The target is a DUF5082 domain-containing protein from Listeria. Its site is a largely helical surface on which nonpolar side chains lie between charged ones, and the binder is a helical minibinder of 81 residues.

Target sequence: MSKYDTEIASVQQSIMGQQEKIRRLEELVTKVQRKGEHVGNLPTRQLDLPQDFWQDKSDSVIRQVLQRRLQFWNNQSSVVSDLVQEIRIEINRAQNQVSDFQADARYYTNLKQLEEEANV

Starting binder: SDEDEKVLKKVFKMVSKAASMKDSIKSIKLETEAQIKKLKHFLFDPDDGDDNEILMPFILKVMKIRYKKAVKKAKKAMAAA

Folding the sequences together gives this model.
Amino acid sequence: MSKYDTEIASVQQSIMGQQEKIRRLEELVTKVQRKGEHVGNLPTRQLDLPQDFWQDKSDSVIRQVLQRRLQFWNNQSSVVSDLVQEIRIEINRAQNQVSDFQADARYYTNLKQLEEEANV
Amino acid sequence: SDEDEKVLKKVFKMVSKAASMKDSIKSIKLETEAQIKKLKHFLFDPDDGDDNEILMPFILKVMKIRYKKAVKKAKKAMAAA
């Protein structure tokens, strides 16, 4: 067993760990985006109700609740965008770590090959 | 004396402005905490605790940034009054 085999195995395990992290974060981004896109349209459609729908005093209370939900969801769409951006920054960091580990793996593999060639 | 009274009025005004700023920041903190609760309710999947654990630090980071921006905006608005 080459003295580099442990280093190569360790680096490859680190690559696999980072690639799984990337996969999980990309799935999470998709889930968050779908919820943000879906909900962002709903409050606007509820505000297209007929004007006479809002004439009752009970309707005024319901209208106030729907308006607060619209304000909440409009604000949540902006926060969801920021959240996606922060998750994507972490994905980029993990991709950079994969690149660094892949360079390490090539380095140790080259040293192993040179060692094997010197031993003929 | 008139000069002593002017100084006391300035100090009182400065203290009152600082107290109003403290109340405004407390309100922003409470709104931030309420929004974190609503984001958890909106985004968390009760059947997938692992996804929720991964998501929570990102929620906190985003909300901390927005809290700091809201505080900075409130301070600027009070300075411009």

All structures and binding effects described here are computed and, however reasonable they look, have not been measured. Each variant is compared with the baseline, the best design so far. Residues belong to the binder unless assigned to the target.

The first variant, R66F, replaces a helix 3 arginine that forms a salt bridge with target D82, hydrogen-bonds to target S78 and rests against target V79. Computed binding goes down sharply. The binder shifts, and F66 lies against target R69 and F72. The ring probably cannot make up for the lost polar interactions.

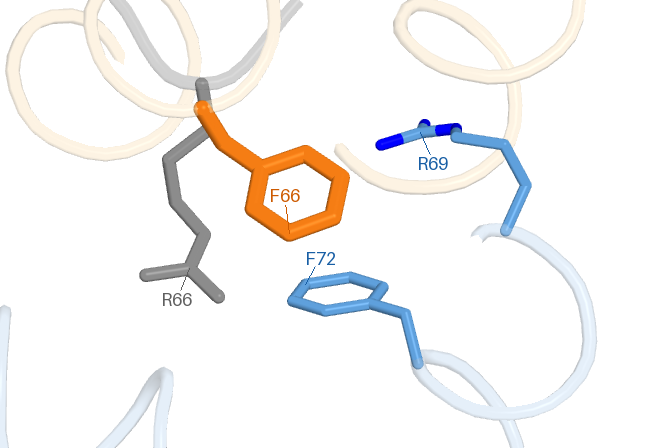
R66F beside target R69 and F72, with the old binder superposed on the new pose, the old side chain gray, the new one orange and target residues blue. The close-ups each come from a single predicted structure, whose polar contacts are dashed; the text counts only contacts that most of the models share.

F58V changes a helix 3 phenylalanine that contacts target L25, E86, I87 and E90. The modelled interface deteriorates severely. No reliable pose emerges, which suggests that the large ring helps anchor the binder.

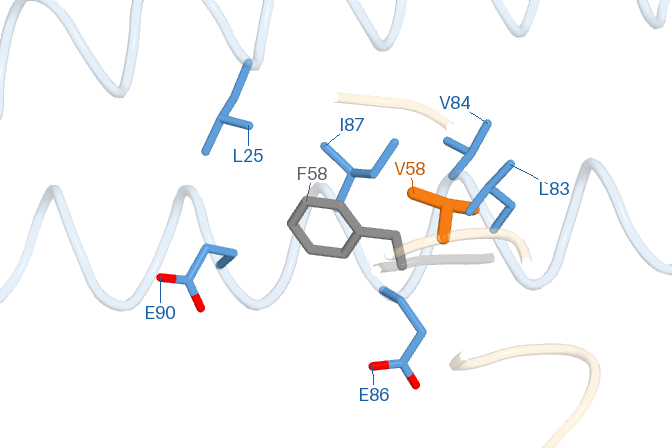
F58V superposed on the earlier pose, with target L25, L83, V84, E86, I87 and E90.

In helix 2, F42I alters a residue that leans on target V39. Computed binding is essentially unchanged. In a shifted pose, I42 touches target V39 and L42, while R66 loses its hydrogen bond to target S78. An aromatic ring seems dispensable here.

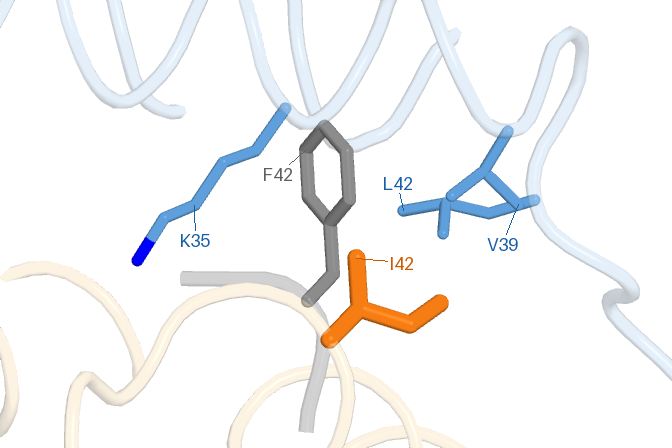
F42I with target K35, V39 and L42, the old binder overlaid on the new pose.

F42D puts a carboxylate in place of the same phenylalanine, next to target V39. The modelled interface improves, and this variant becomes the baseline. D42 still touches target V39, but the binder moves and helix 1 engages: F12 meets target L49 and L70, and V15 meets target L66. Since the aspartate gains no partner, the benefit may come from this repositioning.

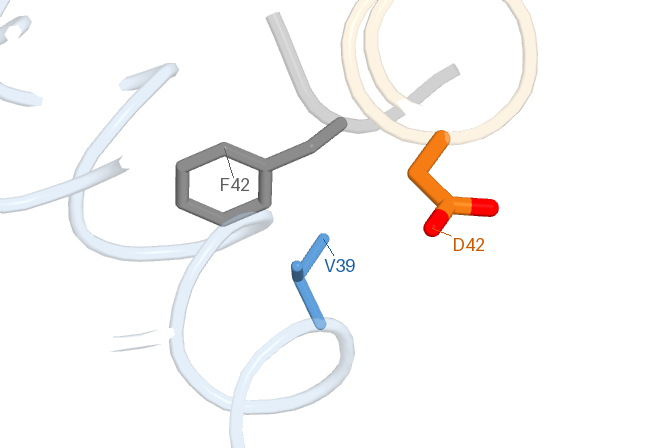
F42D with target V39, the old binder overlaid on the new pose.

F12M exchanges the ring now lying against target L49 and L70 for a flexible chain. Computed binding goes down. M12 finds no lasting contact, the pose changes and V15 leaves target L66. A broad, rigid side chain probably holds helix 1 in place better.

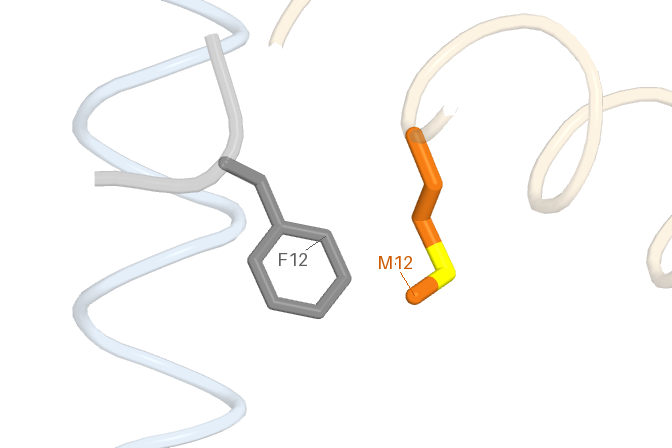
F12M, with the old binder overlaid on the new pose.

R66F is next applied to the F42D baseline, where the arginine touches target F72 and V79 and pairs with target D82. The modelled interface deteriorates greatly. F66 only grazes target V79. The binder shifts, gaining backbone hydrogen bonds from L43 and F44 to target K35 but losing the F12 and V15 contacts. Loss of the salt bridge is a likely cause in both backgrounds.

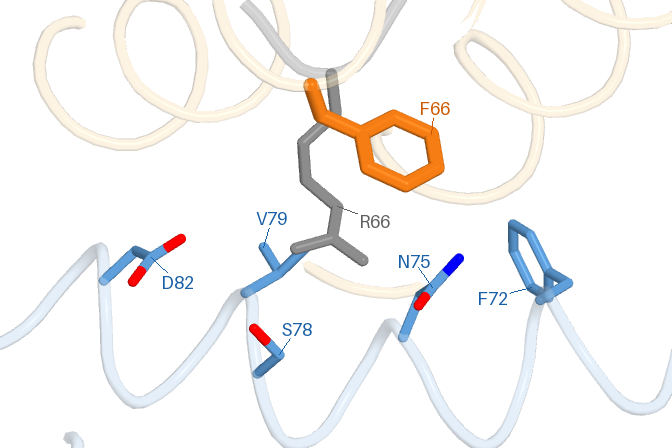
R66F with target F72, N75, S78, V79 and D82.

L55V shortens a helix 3 leucine seated among target L28, V32 and L83. Computed binding goes down steeply, and the binder cannot be placed with confidence. Valine, which branches close to the backbone and is less suited to helices, probably fails to fill this nonpolar patch.

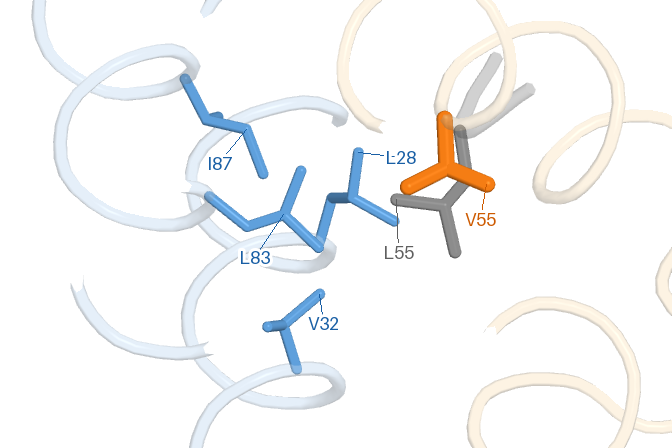
L55V with target L28, V32, L83 and I87.

On the F42D baseline, F58V again removes the ring that spans target L25, E86, I87 and E90. The result is a large deterioration of the modelled interface. V58 reaches only target L83 and I87. In the altered pose, L43 gains a backbone hydrogen bond to target K35, but F12 loses its partners and L55 parts from target L83. Nonpolar character without sufficient bulk appears inadequate.

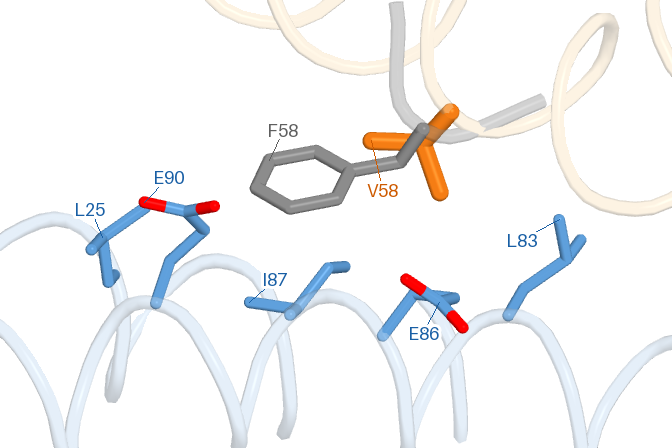
F58V with target L25, L83, E86, I87 and E90.

L55A trims the leucine contacting target L28, V32 and L83 to a methyl group. Computed binding goes down by a wide margin. A55 retains only target L28, which F44 now also touches and D51 leaves, and D45 loses its salt bridge to target K31. As with valine, the side chain is probably too short.

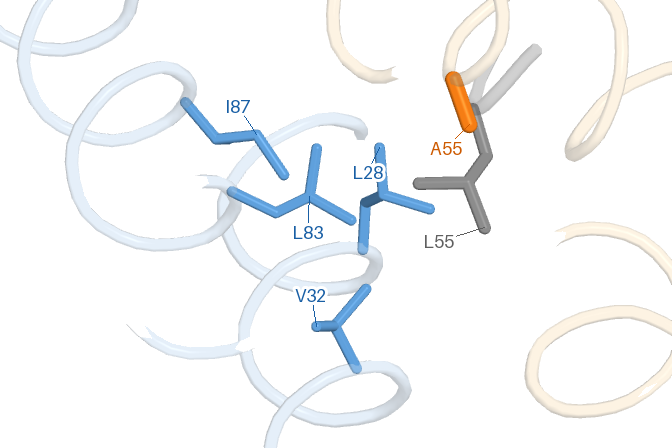
L55A with target L28, V32, L83 and I87.

I54W enlarges the neighboring isoleucine, which rests on target L28. The modelled interface deteriorates. W54 contacts target K21 and L25 instead, the binder moves, and F12 separates from target L49 and L70. The indole may be too bulky for the baseline arrangement.

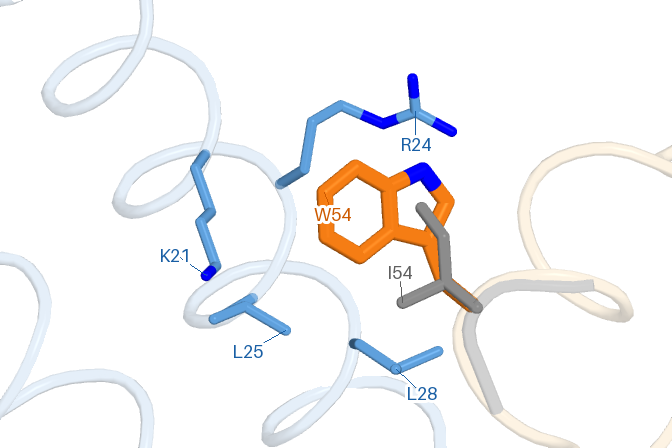
I54W with target K21, R24, L25 and L28.

D4T removes a negative charge early in helix 1, at a position with no persistent target contact. Computed binding goes down. T4 has no regular partner either, yet the pose changes and the F12 and V15 contacts disappear. Local contacts do not explain this effect.

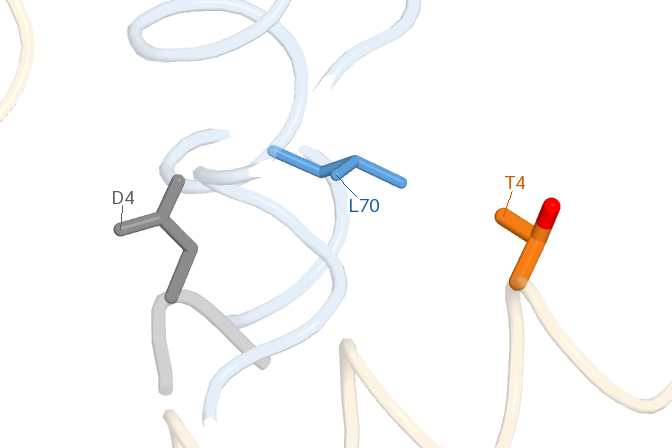
D4T with target L70, the old binder overlaid on the new pose.

K38F replaces a helix 2 lysine that lies against target L42. Computed binding goes up, making K38F/F42D the baseline. F38 settles against target W73 and Q76, and the binder repositions. V11 gains target F72, F12 trades target L49 and L70 for contacts including target Q46 and R69, and V15 leaves target L66. Aromatic packing against the tryptophan plausibly supports this arrangement.

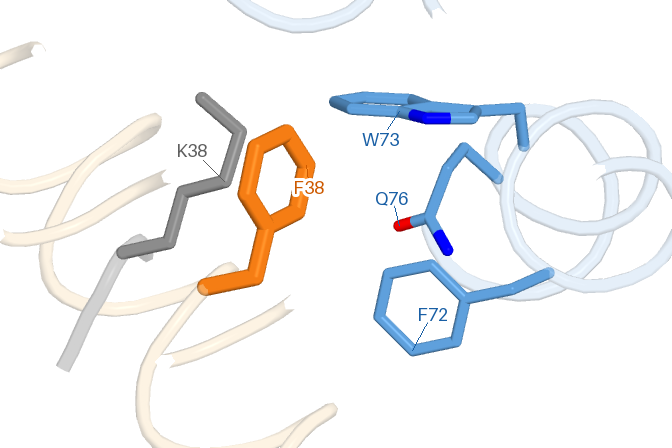
K38F with target F72, W73 and Q76, the old binder overlaid on the new pose.

F58D introduces an acid where the phenylalanine still covers target L25, E86, I87 and E90. The modelled interface deteriorates sharply. D58 holds no stable contact. Elsewhere, F12 loses target Q46, Q35 loses target V79, and the salt bridge from D45 to target K31 breaks. Like valine, aspartate lacks the ring's bulk, and the target glutamates may also repel it.

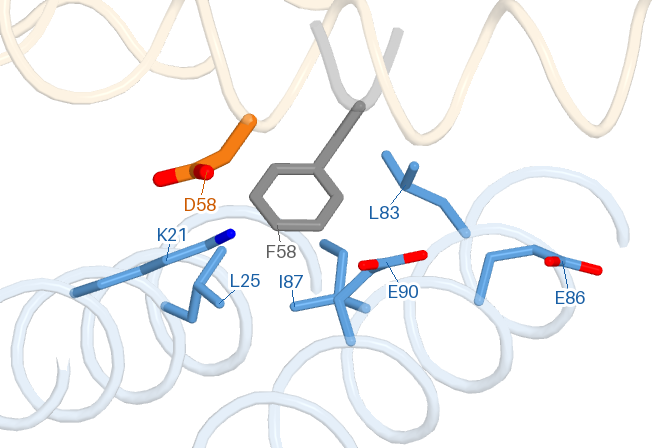
F58D with target K21, L25, L83, E86, I87 and E90.

Early in helix 3, D51P replaces an aspartate that forms salt bridges with target R24 and K31 and touches target L28. Computed binding goes down heavily. P51 merely brushes target L28 and K31. Although F58 gains target L28, F12 loses target R69, Q35 loses target V79 and L43 loses target V32. The missing charge pairing is the likely cause, though proline may also disturb the backbone.

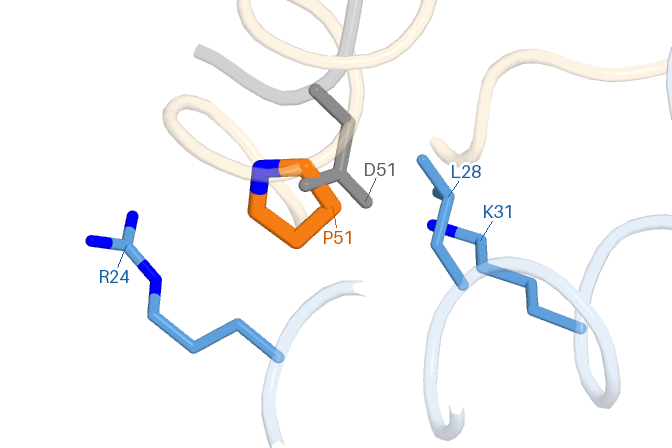
D51P with target R24, L28 and K31.

V15E adds charge at a helix 1 position now nestled against target R69 and F72. The modelled interface deteriorates. E15 makes no sustained contact, and as the binder shifts, V11 loses target F72 and F12 loses target Q46 and R69. A new hydrogen bond from D42 to target Q76 and a contact between M63 and target V79 do not compensate. Despite the nearby arginine, this position seems to prefer nonpolar packing.

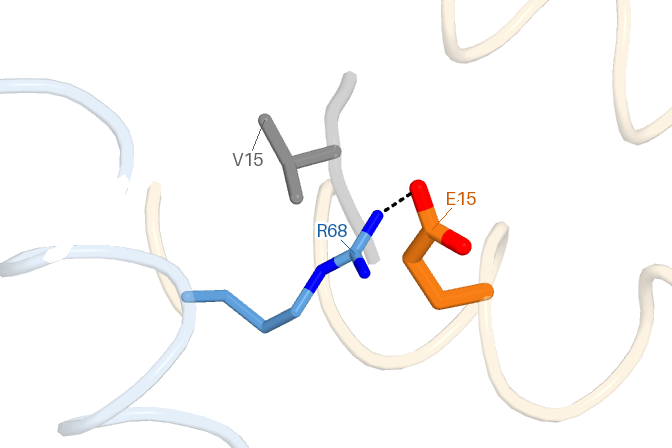
V15E with target R68, the old binder overlaid on the new pose.

S16D changes the adjacent serine, which touches target F53. Computed binding holds roughly level, so the baseline stays. D16 contacts target V65 and forms a salt bridge with target R69, while F12 loses target Q46. The gains and losses may cancel.

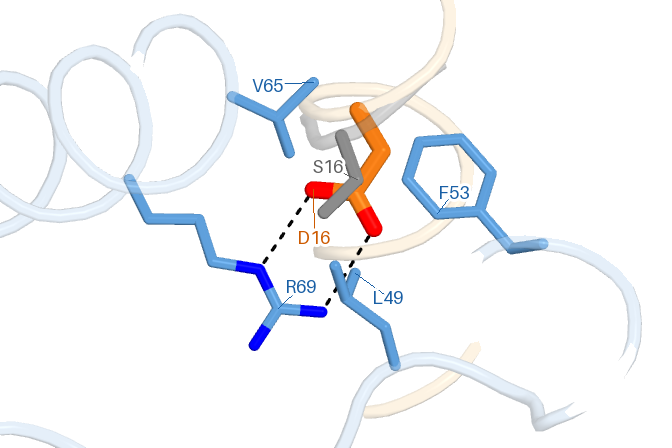
S16D with target L49, F53, V65 and R69.

The best design overall is K38F/F42D. Its interface is modelled with confidence, and its computed binding is far better than that of the starting binder.

Final binder: SDEDEKVLKKVFKMVSKAASMKDSIKSIKLETEAQIKFLKHDLFDPDDGDDNEILMPFILKVMKIRYKKAVKKAKKAMAAA

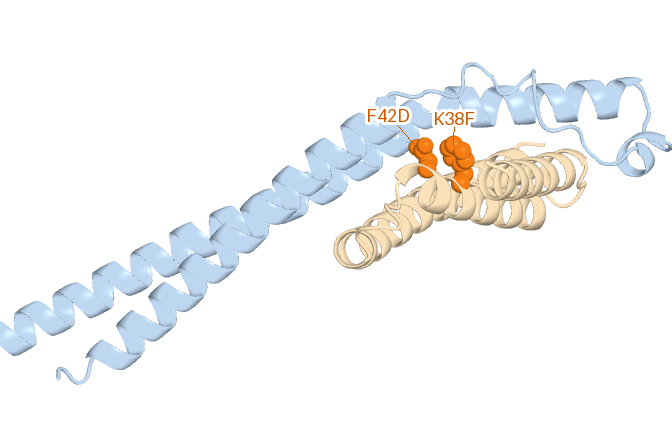
The whole final complex, with the target pale blue, the binder pale orange and the K38F/F42D side chains as orange spheres.

Against this target, the predictions favor a binder anchored through helix 3, with leucine at 55 on target L28, V32 and L83 and a large aromatic residue at 58 beside target L25 and I87. They also favor complementary charges around this core: aspartate at 51 for target R24 and K31, and arginine at 66 for target D82. The preferred interface extends to target R69, F72 and W73 through phenylalanines at 12 and 38 and a compact nonpolar residue at 15. Aspartate is preferred at 42, apparently for its effect on the pose.

The predictions disfavor smaller residues at 55 or 58, loss of the charge pairs at 51 or 66, tryptophan at 54, methionine at 12, glutamate at 15 and, for unclear reasons, threonine at 4. They favor new contacts that fit the placement of the whole binder, since an added salt bridge alone, as at 16, need not raise computed binding.